# A Small Helical Binder on a PIN-Family Toxin

P14 sits in a short loop of the target, between two helices lined with greasy side chains. Around it lie M10, I11 and I12 on one side and L19, L22 and A23 on another, with F59 close by. Charged residues, K27, K51, E54 and K58, also belong to the site, so a binder here meets both oil and charge.

The target is a putative toxin component of a toxin-antitoxin system, PIN family, from an uncultured Selenomonas species. PIN-domain toxins typically cut RNA.

Target sequence: MLDTNILVSMIIFPNQLFLDMLAAITKHHKLVLSSYVLNELYDVVRRKFPKGQEAFKKFLAAIPYEMFVTPQDMDLGLFEIRDAMDYPVLYSAIVSKSDVLITGDKDILTVEHIDHPEILTARDFVAKFGEDAEIEKE

The binder is a minibinder of 89 residues. Its helix 1 supplies most of the contacts, and helix 2 adds D46 and F49 beside the target's P14.

Starting binder sequence: MSEEERARERIEARSQRRVFDYLLIQAEFHLNIMEGGELNEQYLRDAAFALNLLVEKSRKFPITEEQRREAEEHFRRYVRVYERYLRSQ

Folding the sequences together gives this model.
Amino acid sequence: MLDTNILVSMIIFPNQLFLDMLAAITKHHKLVLSSYVLNELYDVVRRKFPKGQEAFKKFLAAIPYEMFVTPQDMDLGLFEIRDAMDYPVLYSAIVSKSDVLITGDKDILTVEHIDHPEILTARDFVAKFGEDAEIEKE
Amino acid sequence: MSEEERARERIEARSQRRVFDYLLIQAEFHLNIMEGGELNEQYLRDAAFALNLLVEKSRKFPITEEQRREAEEHFRRYVRVYERYLRSQ
């Protein structure tokens, strides 16, 4: 799974890291996006980049992903996180049984006692699963 | 060529076309912003980054004719917004 800020940054900030990340995802992985993250993405783009809305729509149409509907009745006792707005992001990754959550959010990255998913930055994901990750492939 | 090798090549080709689409969309985002009136050097550099990669990948990736035409149109759009930027200096 990807969080909202990763999706926004992928379009706004051209760089090799996101290119390598997308190549790894499209070659060897299944992309899942939660309905919570998708709704937040549309709201952010509408507010901050209204002239960019068509490009984001094309991006989501061009990249194969499965939507996971974030439950309205979440179990609020699974973990503790500082920002309540981040709870649905990690919760969706847990209950969808995703292998990896890619995020730059320090509050999510530092949540303790999460066995699954693996919580990685984009840099750590590319280091572990990118084309140059010759040492390990699991 | 074996069946497994053909399967891997098809996966790679599809991934490469998706990466190319991503670059096309990234360039389009910045072109749309600049054509909409927000001209600055950072948007020009960001669009140029994506366009340079499109040129590089168009020689290596098995892209479609439609993807090639779109890249060429994006490049023409970039030249026009760049000329507008220079006139505004």

Every structure and every outcome below is a computed estimate, and only experiments could confirm it. Each variant is compared with the parent sequence, meaning the best design so far.

## I to V at 11, E to D at 12, S to M at 15, R to Y at 18

Q: Four neighbors on the binder's helix 1 change together: I to V at position 11, E to D at 12, S to M at 15 and R to Y at 18. How does the variant fare?

A: It comes out far behind the parent sequence in the prediction. V11 still packs against the target's K27, D12 keeps the salt bridge to that lysine, and Y18 still rests on T26 and P64. The clearest difference is at position 15, where serine hydrogen-bonds to the target's T26. Methionine loses that bond and reaches A23 instead. Losing a polar partner for T26 may contribute, but the four changes are not separated.

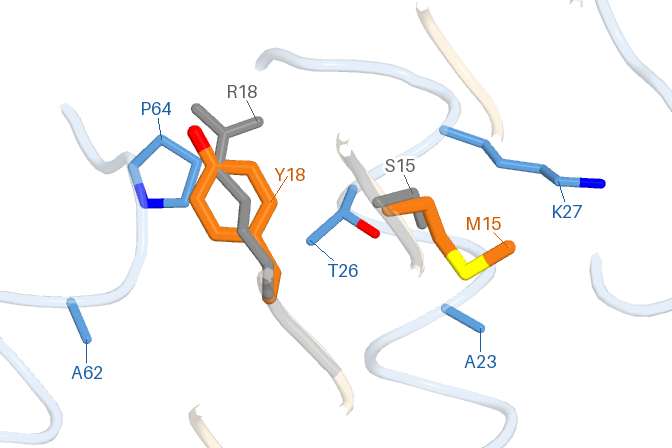
Close-up of S to M at 15 and R to Y at 18, with the old side chains gray, the new ones orange, and the target's A23, T26, K27, A62 and P64 blue. Dashes in these pictures mark polar contacts in a single prediction; only those that persist from model to model count as bonds in the text.

## R to S at 18, L to E at 23, E to N at 28, F to T at 49

Q: Three changes fall on helix 1, R to S at position 18, L to E at 23 and E to N at 28, and one on helix 2, F to T at 49. What is the result?

A: In the prediction, this variant also lands far behind. In the parent sequence, R18 lies on the target's T26 and P64, L23 on L19, and F49 on P14 and N15, while E28 pairs with K58. The model cannot place the replacements reliably, so their new contacts are unknown. One plausible problem is the charge that glutamate brings to the greasy L19, though nothing here isolates it.

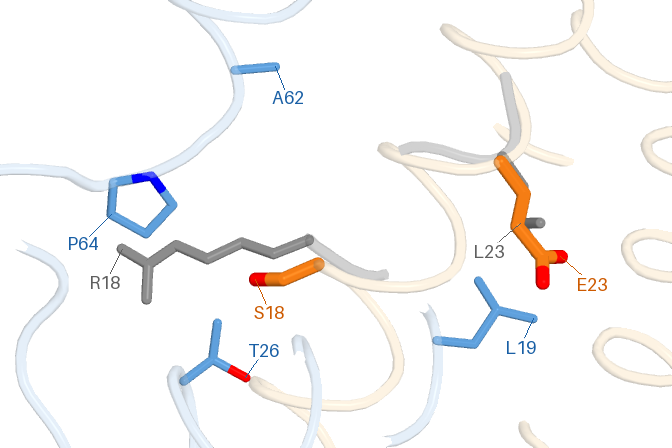
Close-up of R to S at 18 and L to E at 23, with the target's L19, T26, A62 and P64.

## K to F at 57

Q: A single change on helix 2 turns K to F at position 57. Does an aromatic ring help there?

A: No, the prediction puts it far behind the parent sequence. K57 only grazes the target's L19, and F57 makes no lasting contact at all. Losses appear on helix 1 instead: Y22 and Q26 both let go of the target's I11, and F29 lets go of F56. Perhaps the bulky, greasy ring disturbs how the binder settles, but the contacts show only the losses, not their cause.

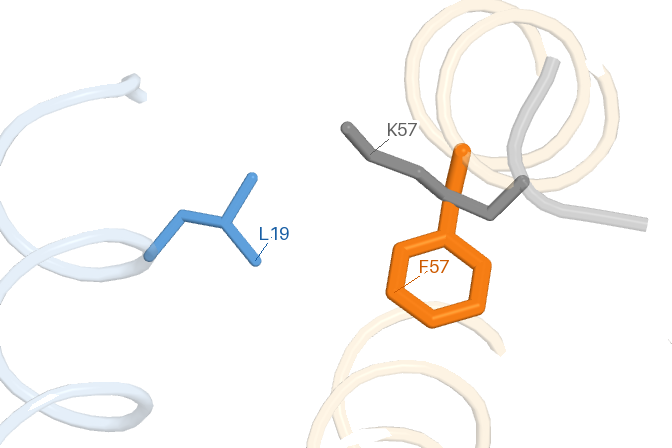
Close-up of K to F at 57, with the target's L19.

## D to N at 46

Q: D to N at position 46, on helix 2, removes a negative charge and hardly alters the size. Is the difference noticeable?

A: Yes, the variant comes out behind in the prediction, though not by a large margin. Both aspartate and asparagine pack against the target's P14. Elsewhere, S15 no longer packs on T26, Y22 loses I11, and H30 loses P14. The missing charge is the obvious chemical difference, yet no charged partner shows up on the target, so the reason stays open.

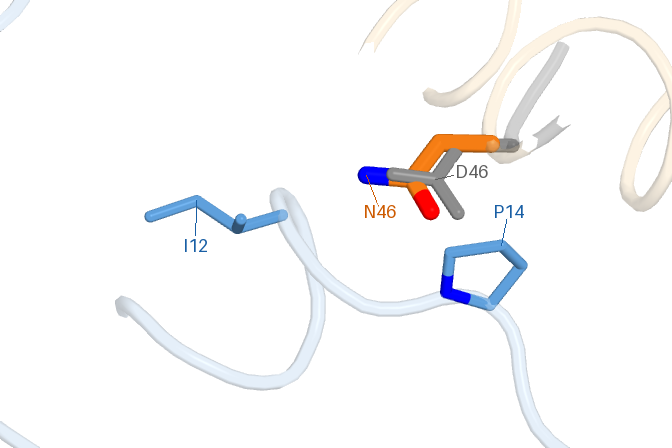
Close-up of D to N at 46, with the target's I12 and P14.

## E to D at 12, V to F at 19, L to A at 53, K to I at 57

Q: Helix 1 takes E to D at position 12 and V to F at 19, while helix 2 takes L to A at 53 and K to I at 57. Where does this variant land?

A: Far behind the parent sequence, according to the prediction. Before the changes, E12 holds a salt bridge to the target's K27, V19 packs on L19 and A23, and L53 and K57 make only light contact with L19. None of the new side chains is placed with confidence. Phenylalanine is much larger than valine and may crowd the space by L19 and A23, but the effect cannot be assigned to one change.

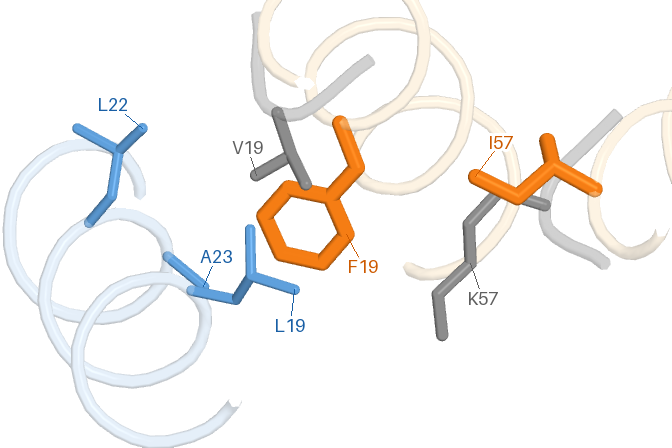
Close-up of V to F at 19 and K to I at 57, with the target's L19, L22 and A23.

## H to Y at 30

Q: On helix 1, H to Y at position 30 swaps one ring that can hydrogen-bond for a larger one. Is the swap tolerated?

A: The prediction says no, and the variant falls far behind. H30 hydrogen-bonds to the backbone of the target's I12 and packs on I12 and P14. Y30 keeps the bond and the I12 contact but loses P14. Q26 gains a bond to the backbone of I11, while S15, V19 and Y22 each lose a packing contact. Tyrosine's extra size may be what fits poorly beside P14.

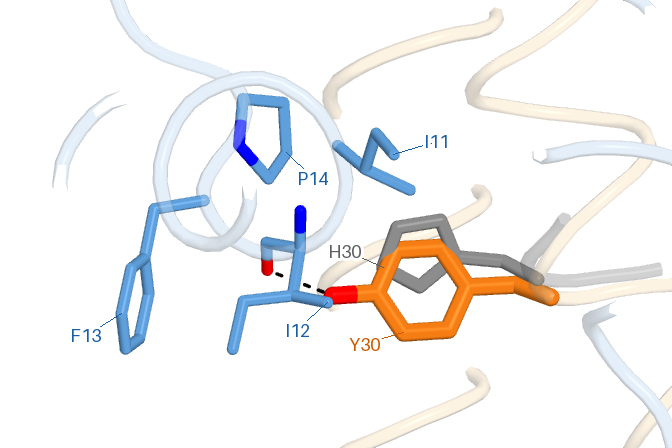
Close-up of H to Y at 30, with the target's I11, I12, F13 and P14.

## L to A at 23, E to Q at 28, F to L at 29, F to S at 49

Q: This variant combines L to A at position 23, E to Q at 28 and F to L at 29 on helix 1 with F to S at 49 on helix 2. What follows?

A: It trails the parent sequence by a wide margin in the prediction. F29 is a broad contact, touching the target's I11, I12, F49, G52, A55 and F56. L23 covers L19, E28 pairs with K58, and the binder's F49 covers P14 and N15. The new side chains have no dependable placement. Three of the changes shrink greasy groups, so lost packing is a reasonable guess for the set as a whole.

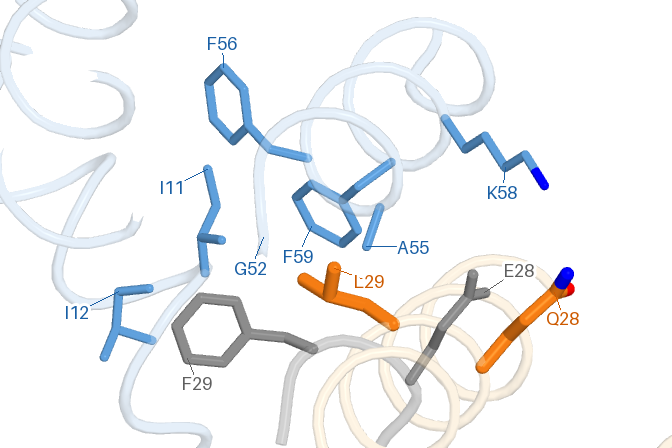
Close-up of E to Q at 28 and F to L at 29, with the target's I11, I12, G52, A55, F56, K58 and F59.

## R to G at 17, R to I at 18, H to F at 30, H to F at 74

Q: Helix 1 receives R to G at position 17, R to I at 18 and H to F at 30, and helix 3 receives H to F at 74. How does the combination compare?

A: It comes out ahead in the prediction, so all four changes carry forward into the new parent sequence. Positions 17 and 74 have no steady target contact before or after. I18 keeps T26 and P64 and adds the target's I63. F30 gives up the hydrogen bond to I12's backbone but still packs on I12 and P14. Some contacts of Q26, E28 and F29 disappear. Greasy side chains at 18 and 30 may suit these greasy neighbors, but the gain belongs to the set.

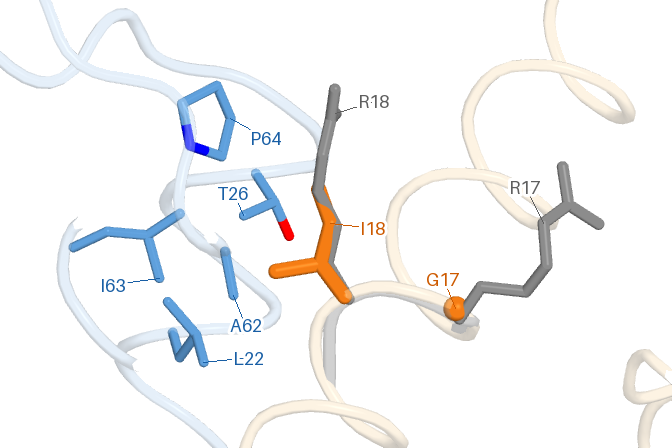
Close-up of R to G at 17 and R to I at 18, with the target's L22, T26, A62, I63 and P64.

## F to L at 29

Q: F to L at position 29 now stands alone on helix 1. Does losing the ring matter?

A: The variant comes out about level with the parent sequence in the prediction, so it is not adopted. F29 packs on the target's I11, I12, G52 and A55, whereas L29 keeps only A55. Meanwhile I33 packs on K51, and E38 forms a salt bridge with that lysine. These gains may offset the lost packing.

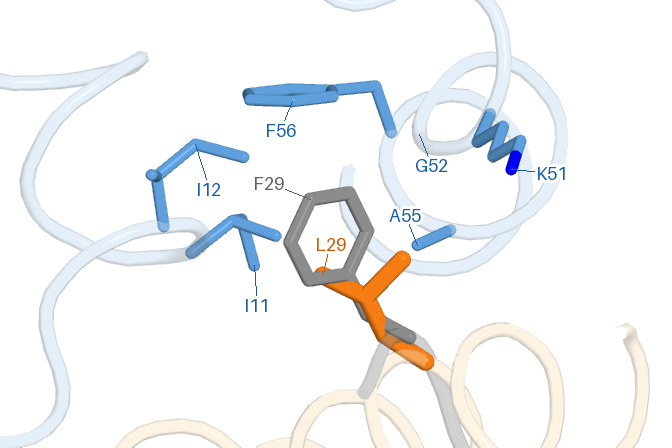
Close-up of F to L at 29, with the target's I11, I12, K51, G52, A55 and F56.

## Y to L at 22, F to T at 30, D to E at 46, L to F at 53

Q: Y to L at position 22 and F to T at 30 alter helix 1, while D to E at 46 and L to F at 53 alter helix 2. What does the prediction say?

A: Far behind. Y22 is central to the parent interface: it hydrogen-bonds to the backbone of the target's M10 and packs on M10, I11, L19, L22 and F59. F30 covers I12 and P14, D46 touches P14, and L53 lightly meets Q16 and L19. The altered side chains cannot be located reliably. Leucine has no hydroxyl to replace tyrosine's hydrogen bond, a likely cost within an unseparated group.

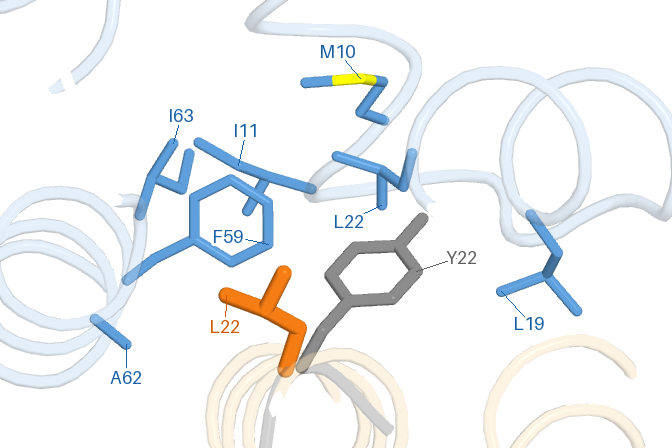
Close-up of Y to L at 22, with the target's M10, I11, L19, L22, F59, A62 and I63.

## V to L at 19, Y to W at 22, F to I at 30, K to V at 57

Q: Here the greasy character is largely kept: V to L at position 19, Y to W at 22 and F to I at 30 on helix 1, and K to V at 57 on helix 2. Is that enough?

A: Not in the prediction, where the variant ends up far behind. L19 keeps its predecessor's contacts, and W22 keeps the bond to M10's backbone while trading the target's I11 for F18. V57 gains packing on L19, but L23 loses it. I30 retains P14 and loses I12. E12 also comes near the target's E131, and two negative charges repel, which may be part of the cost.

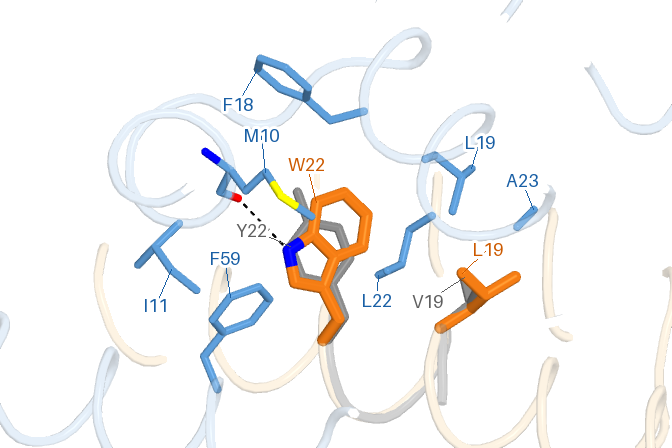
Close-up of V to L at 19 and Y to W at 22, with the target's M10, I11, F18, L19, L22, A23 and F59.

## E to L at 28

Q: E to L at position 28, on helix 1, gives up a charge opposite the target's K58. Is the trade worthwhile?

A: The prediction places this variant ahead, and L28 joins the parent sequence. E28 makes a salt bridge with K58; L28 packs on K58 and E54 instead. F29 regains the target's F49 and F56, and N32 gains a hydrogen bond to E54, while I18 loses I63. Greasy packing along lysine's carbon chain may be worth more here than the charge pair.

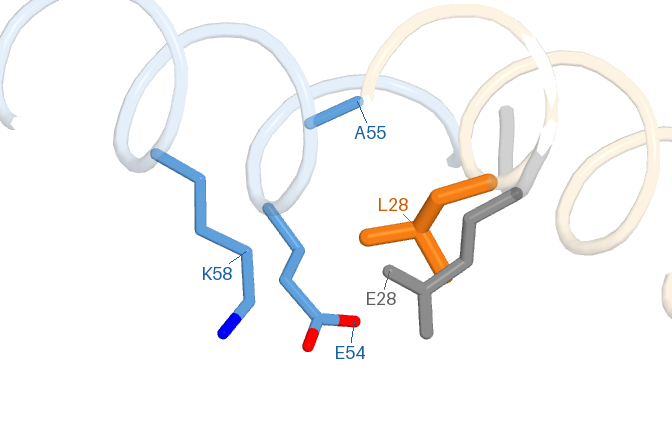
Close-up of E to L at 28, with the target's E54, A55 and K58.

## Y to R at 82

Q: Y to R at position 82 is a drastic swap on helix 3. Does the interface respond?

A: Hardly: the two come out level in the prediction, and the parent sequence stands. Neither Y82 nor R82 has a steady target contact, which probably explains the indifference.

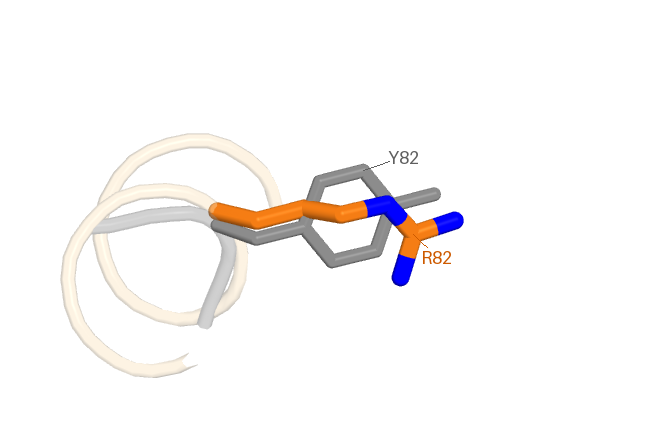
Close-up of Y to R at 82, where no target residue is near enough to be drawn.

## I to L at 33

Q: I to L at position 33, on helix 1, only rearranges a greasy side chain. Does it shift the balance?

A: The prediction finds no real difference, so isoleucine stays. I33 lightly meets the target's K51, and L33 packs on it more firmly. The two side chains are equally greasy and alike in size, which may be why so little changes.

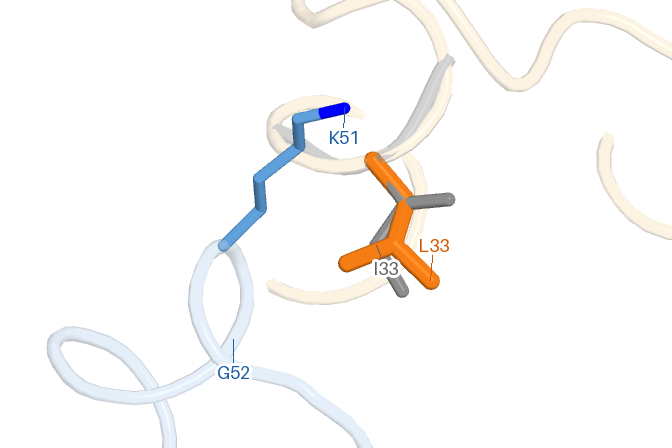
Close-up of I to L at 33, with the target's K51 and G52.

## V to I at 19, L to I at 23, L to E at 28, D to N at 46

Q: V to I at position 19, L to I at 23 and L to E at 28 fall on helix 1, and D to N at 46 on helix 2. What happens?

A: This variant comes out behind in the prediction. E28 recovers the salt bridge to K58, but N32 loses its bond to the target's E54. I19 exchanges L19 for L22, I23 still packs on L19, and N46 still touches P14. The result agrees with the separate tests at 28 and 46, although this group does not show which change matters most.

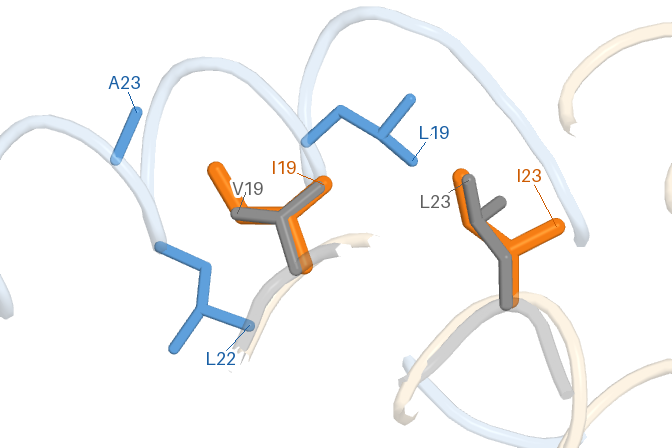
Close-up of V to I at 19 and L to I at 23, with the target's L19, L22 and A23.

## L to E at 28, F to Y at 29, G to Y at 36, D to V at 46

Q: Helix 1 takes L to E at position 28, F to Y at 29 and G to Y at 36, and helix 2 takes D to V at 46. Where does it finish?

A: Far behind the parent sequence in the prediction. G36 hydrogen-bonds to the target's K51 through its own backbone, and Y36 has no steady contact. Y29 loses F49 and F56, E28 returns to the salt bridge with K58, and V46 still packs on P14. A large side chain in place of glycine may keep the backbone from K51, but the blame remains shared.

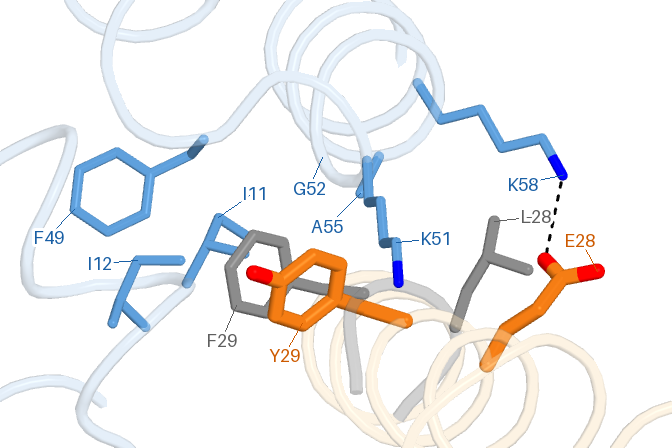
Close-up of L to E at 28 and F to Y at 29, with the target's I11, I12, F49, K51, G52, A55 and K58.

## The overall best design

The best design is the start plus R to G at position 17, R to I at 18, E to L at 28, H to F at 30 and H to F at 74. It comes out ahead of the start in the prediction, with a confidently modelled interface.

Final binder sequence: MSEEERARERIEARSQGIVFDYLLIQALFFLNIMEGGELNEQYLRDAAFALNLLVEKSRKFPITEEQRREAEEFFRRYVRVYERYLRSQ

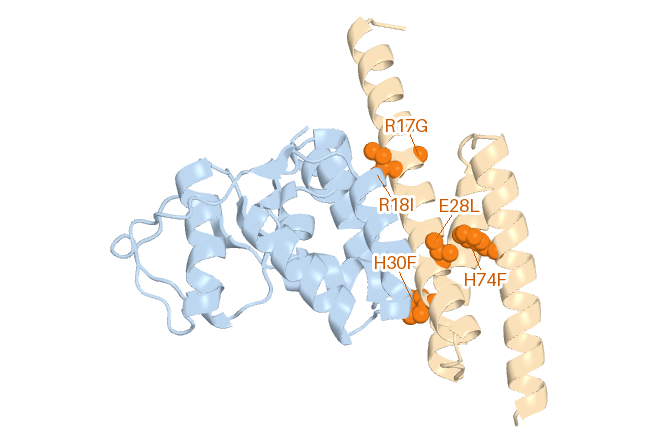
The whole final complex, target pale blue and binder pale orange, with the side chains that differ from the start as orange spheres.

## What this target wants from a binder

The predictions favor a largely greasy helix 1 with a few well-placed polar groups. Y22 is the anchor, combining a ring with a hydrogen bond to M10's backbone; leucine and tryptophan appear only in losing groups. V19 and L23 cover the target's L19, and every replacement tried there also belongs to a losing group.

Position 28 gives the clearest lesson: leucine alone beats glutamate. At position 30, phenylalanine belongs to a winning group, while tyrosine alone does badly. Isoleucine at 18 shares that group's credit. Position 29 wants greasy bulk, but leucine can stand in for phenylalanine.

It seems wise to keep E12 and S15 for K27 and T26, and G36 for K51, though their replacements were never tested alone. On helix 2, D46 is better left as aspartate, and K57 should not become phenylalanine. F49 packs on the target's P14 and N15, and its smaller, polar replacements occur only in losing groups. Changes at 33 and 82 look nearly neutral, so effort is better spent elsewhere.